Researcher: The target is a ferrous iron transporter FeoA-like domain-containing protein from Sphingomonadales.

Target sequence: MIHHPSSDISTDTDTLDNLAPLVRAEILSVDWSVLAPDEGKRLRALGLDEGSRVAIAHRGVFFGKDPIALVIGRTVVAIRRGHAKAMRVRII

Starting minibinder: QRELLEEVLAFIKTMSGEQRRLHEAVMRRLRRKARRIKRMSLKEAMKEVGRIVGEEAKKLGVSEDNVGIIYGVANVLVADALNQ

Folding the sequences together gives this model.
Amino acid sequence: MIHHPSSDISTDTDTLDNLAPLVRAEILSVDWSVLAPDEGKRLRALGLDEGSRVAIAHRGVFFGKDPIALVIGRTVVAIRRGHAKAMRVRII
Amino acid sequence: QRELLEEVLAFIKTMSGEQRRLHEAVMRRLRRKARRIKRMSLKEAMKEVGRIVGEEAKKLGVSEDNVGIIYGVANVLVADALNQ
Repeated sequence: MIHHPSSDISTDTDTLDNLAPLVRAEILSVDWSVLAPDEGKRLRALGLDEGSRVAIAHRGVFFGKDPIALVIGRTVVAIRRGHAKAMRVRII
Repeated sequence: QRELLEEVLAFIKTMSGEQRRLHEAVMRRLRRKARRIKRMSLKEAMKEVGRIVGEEAKKLGVSEDNVGIIYGVANVLVADALNQ
């Protein structure tokens, strides 16, 4: 329990793109306005929304591109790092 | 860890043809290197997985999204193996 502002747990993992690989988290919010409409629709259809429980299968640089593989239930999807930045998470 | 592994194993059953082709090529190479990989740290292992995935994806012409997906799947499997 933290009686002072301690941000060692939440600071660099507040957005999905900063979540350590293989760590489970809950989506707290999504800024849908920064996603292309078709991409937002696809992600919602796959179950990605506030309250979704997810895990990142990798993070970091990969082939000069930086997609994030996200596990949602029994599905694995790719999202762009810029889009992951639009998603706030909580480690669970 | 077990829940994540089970989720990924379920996904593997439903992969598309391109995903499955890359996945199988990657797993063949990872199995051949299993002893070396098991001696690596997780960070080192994920880097080696990325190298293998990149090489196989180039040979097969796999889309960037599917490359990322298969890299993620392989990382979960390797992390599980390192945790044995």

Modeller: Every structure here, and every gain, loss or lack of change, is computed rather than measured.

Researcher: The first round makes binder swaps G50A and D65E. G50 grazes target F62, while D65 rests on target A78 and salt-bridges R80. What happens?

Modeller: The pair is predicted to be harmless, and the start remains the current lead. A50 meets target F62, but E65 loses the bridge, so the effects may cancel.

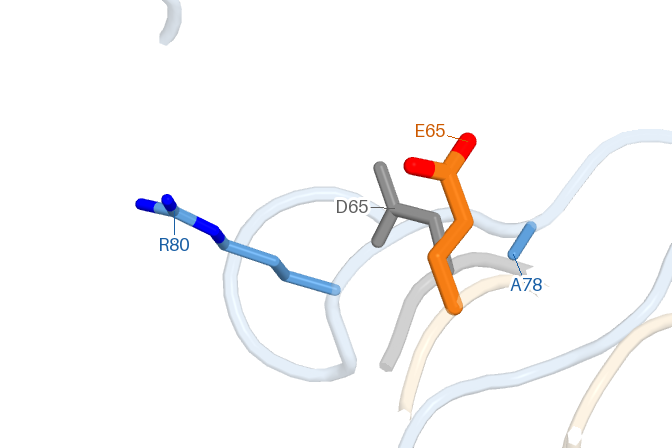
D65E, with the old side chain gray, the new one orange, and target A78 and R80 blue. The close-ups each come from a single predicted structure, whose polar contacts are dashed; the discussion ignores those that don't recur across predictions.

Researcher: What about F11M and Y71L? F11, on helix 1, lies against target T75 and V76, and Y71, on helix 4, against target H58 and F62.

Modeller: Predicted affinity falls sharply. No reliable binding arrangement emerges, and losing either ring could be responsible.

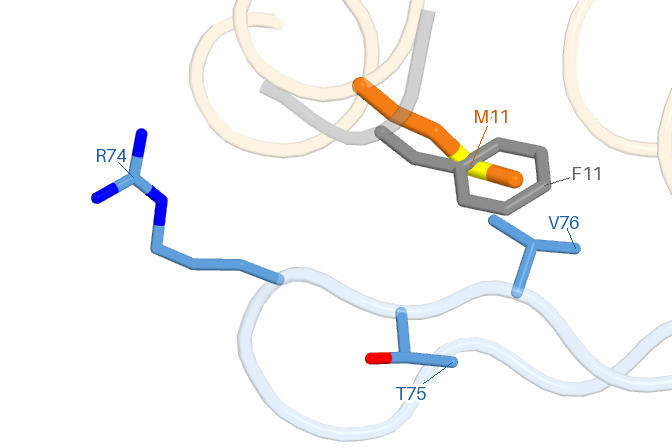
F11M beside target R74, T75 and V76.

Researcher: And D65L with G72L? D65 bridges to target R80, and G72, on helix 4, skims target A57, H58 and A69.

Modeller: That is predicted to be harmful. L65 touches target P67 and A78, and L72 spreads over the target's strands, but the bridge goes, as does binder N75's hydrogen bond to the target A57 backbone. Added bulk may displace the helix.

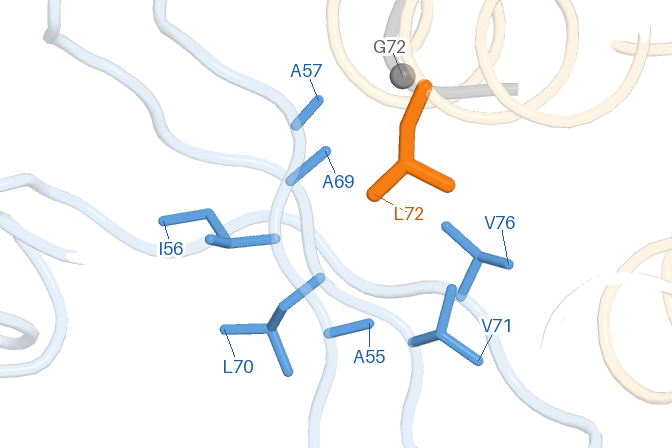
G72L among target I56, A57, A69, L70 and V71.

Researcher: Suppose G68Y joins G72Y? Both glycines lightly touch target H58 and A69.

Modeller: Predicted affinity falls, although Y68 reaches target R59 and P67, and Y72 covers the strands around target A57 and V71. Perhaps the glycines let helix 4 sit closer.

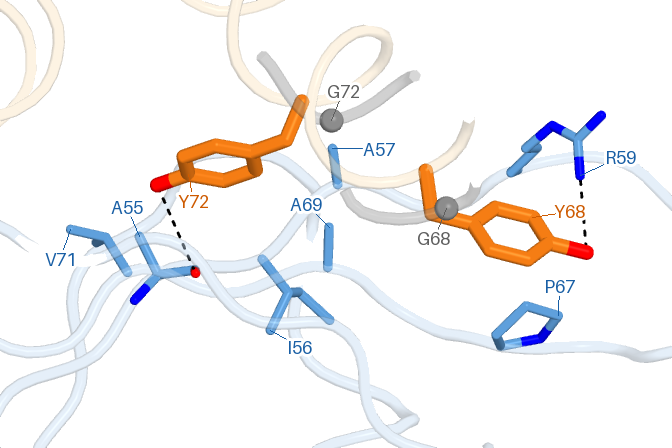
G72Y and G68Y with target A57, R59, P67 and V71.

Researcher: How do I69L and Y71F fare? I69 sits on target V76, V77 and A78, and Y71 on target H58 and F62.

Modeller: They are predicted to be very harmful. F71 keeps both partners, but L69 loses target A78 and binder N75 loses its hydrogen bond. Isoleucine's branching may fit this strand better, though neither swap is isolated.

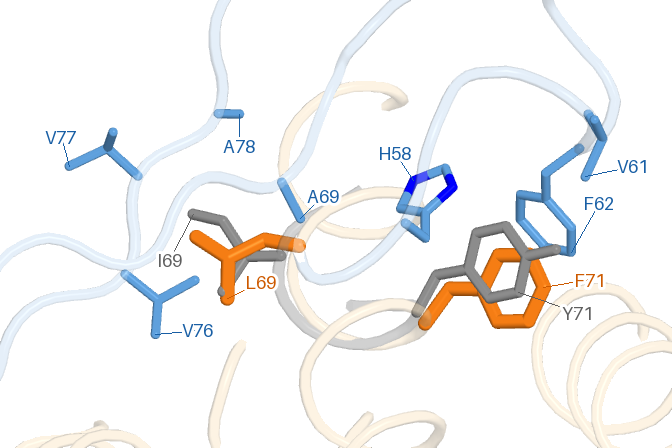
I69L and Y71F with target H58, F62, V76, V77 and A78.

Researcher: Next come F11V and G72I. F11 contacts target T75 and V76, while G72 just reaches target A57, H58 and A69.

Modeller: Predicted affinity falls steeply, leaving no trustworthy placement. Shrinking one hydrophobic contact while crowding a close approach may spoil the fit.

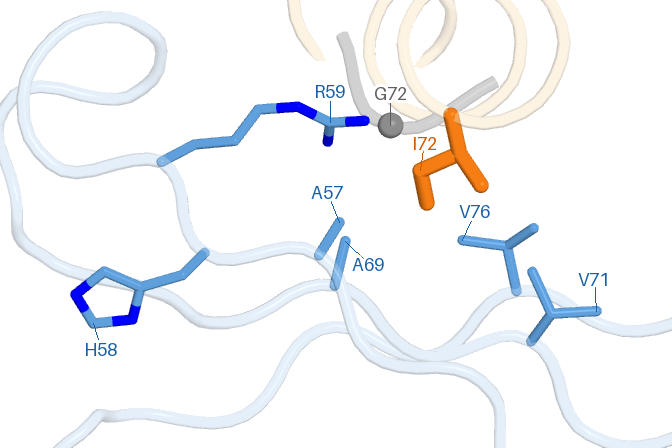
G72I near target A57, H58, A69 and V71.

Researcher: What of L4D and G68D? L4, on helix 1, nestles among target L22, A55 and V71, and G68 brushes target F62 and P67.

Modeller: These are predicted to be severely harmful. The binder's position becomes uncertain, plausibly because burying carboxylates against nonpolar surfaces is costly.

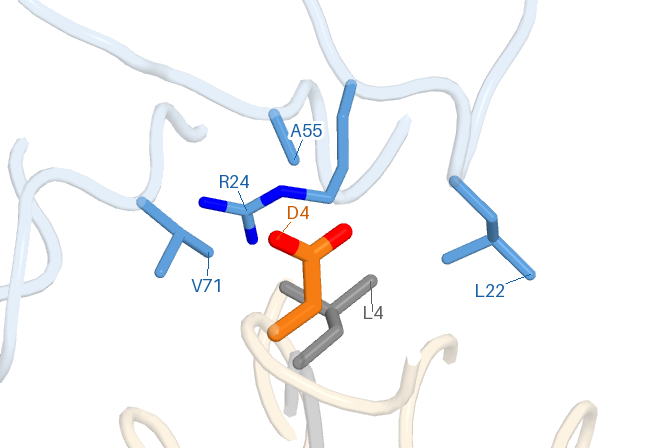
L4D, overlaid on the current lead's pose, with target L22, R24, A55 and V71.

Researcher: And F11H with N75D? F11 covers target T75 and V76, and N75 hydrogen-bonds to the target A57 backbone.

Modeller: Predicted affinity falls a long way, with no dependable complex. Histidine is more polar than phenylalanine, and aspartate lacks asparagine's hydrogen-bond donor. Either could matter.

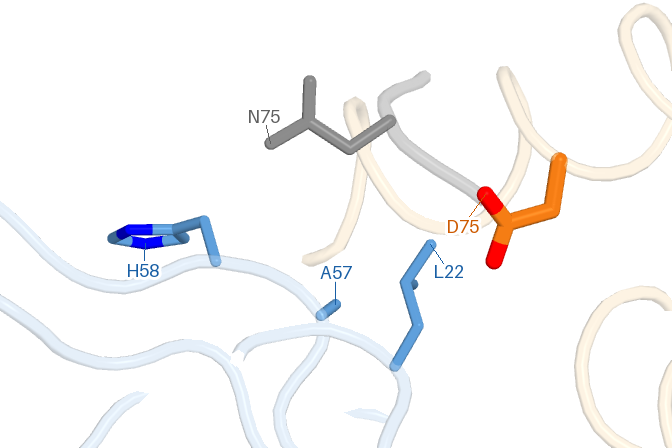
N75D, superimposed on the current lead's pose, with target L22, A57 and H58.

Researcher: This round pairs F11Y, at that same strand contact, with V73F. V73, on helix 4, grazes target A57 and V76.

Modeller: The combination is predicted to be very harmful. No convincing pose forms, so crowding by the added hydroxyl or ring is only a guess.

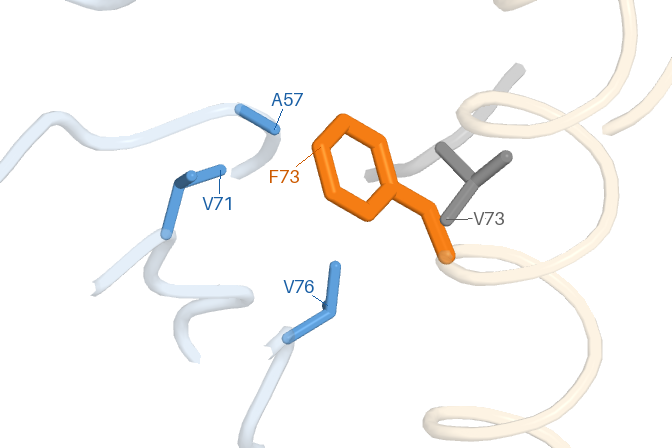
V73F beside target A57, V71 and V76.

Researcher: What about E64A and V67F, early in helix 4? E64 leans on target K65, and V67 on target F62 and F63.

Modeller: Predicted affinity rises, and this becomes the current lead. A64 only brushes target P67, F67 has no lasting partner, and binder Y71 loses target F62, so the contacts don't explain the gain.

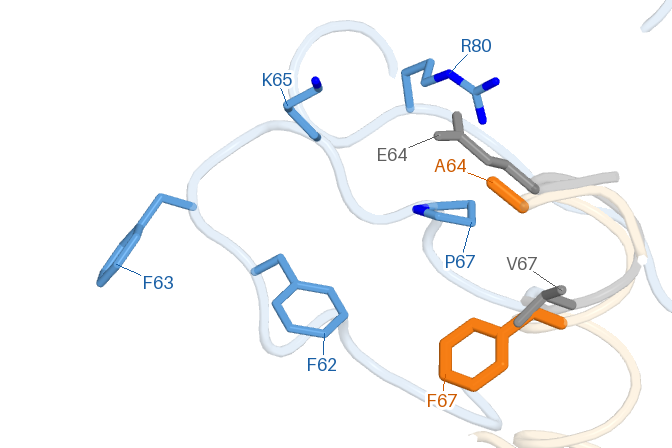
E64A and V67F with target F62, F63, K65 and P67.

Researcher: On that background, what do F11I and D65V do? F11 meets target T75 and V76, and D65 meets target A78 and R80.

Modeller: Predicted affinity falls heavily, and the binder cannot be placed reliably. Losing the ring, the salt bridge or both may be why.

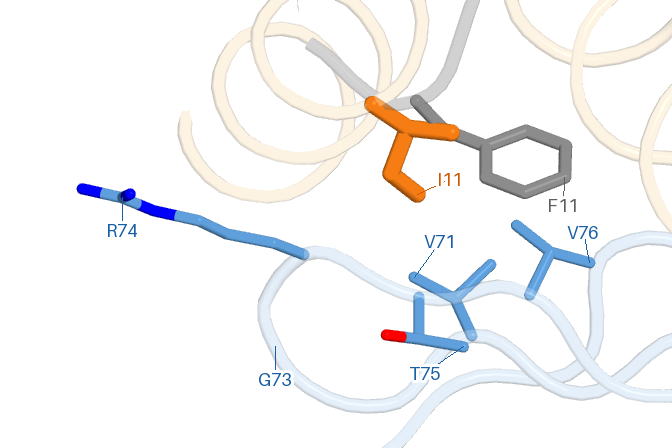
F11I near target R74, T75 and V76.

Researcher: And F67A with Y71A? F67 has no stable contact, while Y71 touches target H58.

Modeller: This is predicted to be very helpful, and both swaps enter the current lead. A67 meets target F62, and A71 meets target H58 and F62. Binder E3 gains a bridge to target R24, while binder L42 and V53 settle on target L22 and F62, respectively. Smaller side chains probably let the helices seat more snugly.

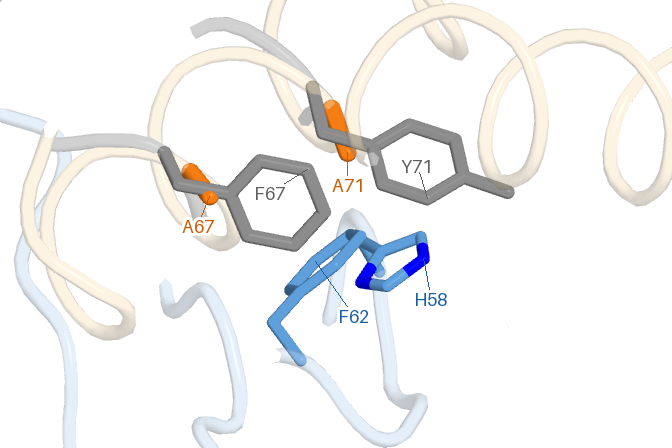
Y71A and F67A facing target H58 and F62.

Researcher: How about L4F and N75E? L4 sits among target L22, A55 and V71, and N75 bonds to the target A57 backbone.

Modeller: Predicted affinity falls sharply. F4 trades target V71 for R24, E75 bonds to target H58 instead, and binder L42 and M46 lose target L22 and P21. The binder may be shifting out of place.

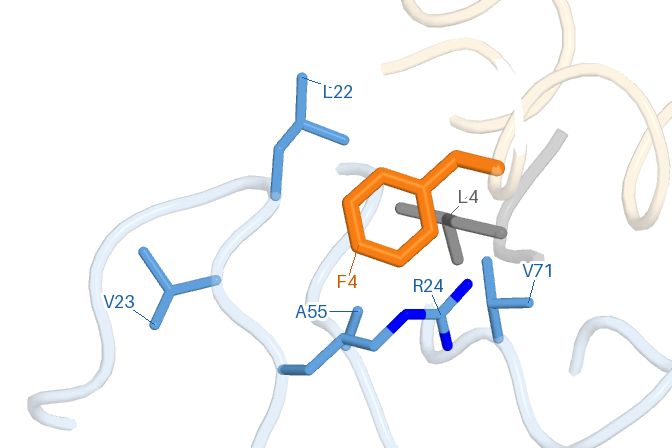
L4F among target L22, R24, A55 and V71.

Researcher: Then E7T and A71S? E7 bridges to target R24 and touches G73, while A71 contacts target H58 and F62.

Modeller: They are predicted to be harmless, leaving the current lead unchanged. T7 hydrogen-bonds to the target G73 backbone and S71 to target H58, perhaps offsetting the lost bridge.

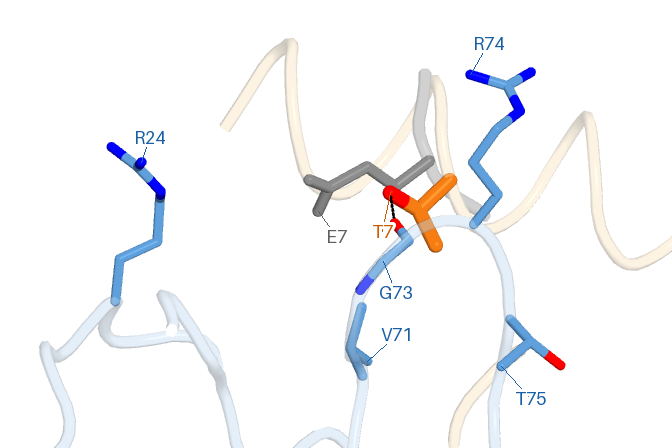
E7T with target R24, V71, G73, R74 and T75.

Researcher: What follows from S63L and V73F? S63, in a binder loop, skims target F63, and V73 skims target V76.

Modeller: A large fall in predicted affinity, without a credible pose. Both rounds containing V73F fare badly, suggesting limited room there, though it never appears alone.

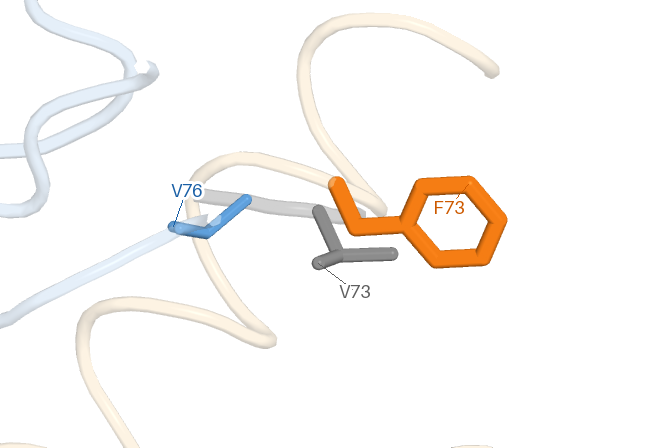
V73F, laid over the current lead's pose, beside target V76.

Researcher: And L4V with N75Q? Again, L4 occupies the target patch around L22 and V71, and N75 holds the target A57 backbone.

Modeller: These are predicted to be strongly harmful. V4 hardly reaches the patch, Q75 switches to target H58, and binder L42 and M46 again lose their contacts. Side-chain length may matter at either site.

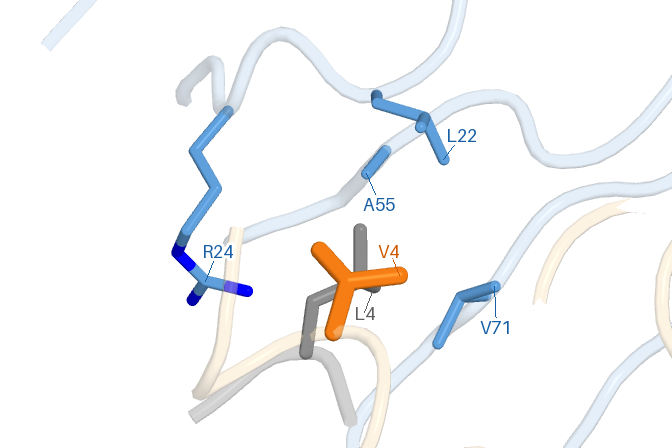
L4V with target L22, R24, A55 and V71.

Researcher: What about E3K and L42F? E3 bridges to target R24, and L42, on helix 3, rests on target L22.

Modeller: Predicted affinity holds about steady, so the current lead stays. K3 only grazes target R24, while F42 keeps target L22. That bridge appears dispensable.

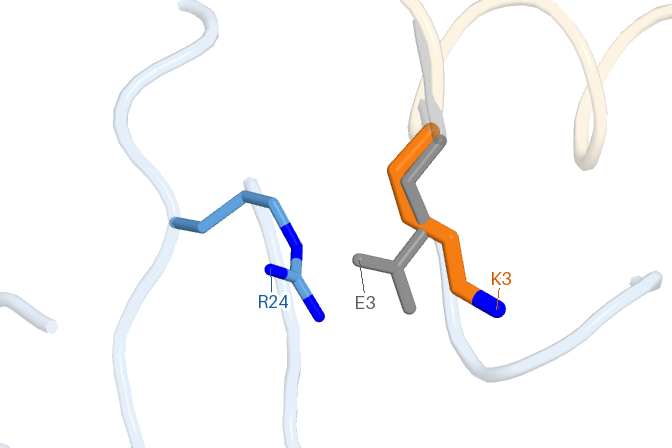
E3K beside target R24.

Researcher: Which design comes out best overall?

Modeller: The one carrying E64A, V67A and Y71A relative to the start, with far higher predicted affinity: QRELLEEVLAFIKTMSGEQRRLHEAVMRRLRRKARRIKRMSLKEAMKEVGRIVGEEAKKLGVSADNAGIIAGVANVLVADALNQ

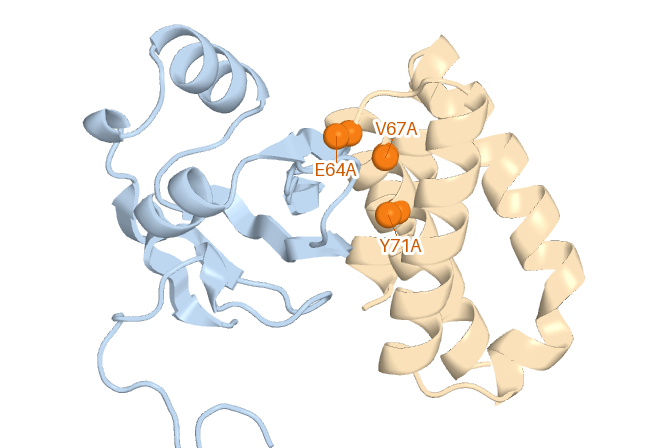
The final complex, with the target pale blue, the binder pale orange and side chains differing from the start as orange spheres.

Researcher: So what does this target want from a binder?

Modeller: The predictions favor closely fitted hydrophobic side chains: binder L4 against target L22, A55 and V71, binder F11 on target T75 and V76, and binder I69 along target V76 to A78. They also favor asparagine at binder 75, bonding to the target A57 backbone, and small residues at binder 64, 67 and 71, facing the target's stretch from H58 to K65. Binder positions 3, 7, 42 and 50 look more tolerant.

Since the swaps come in pairs, each preference is an inference. The predictions argue against bulk at binder 68, 72 and 73, negative charge at 4 or 68, replacing F11, resizing L4 and lengthening N75.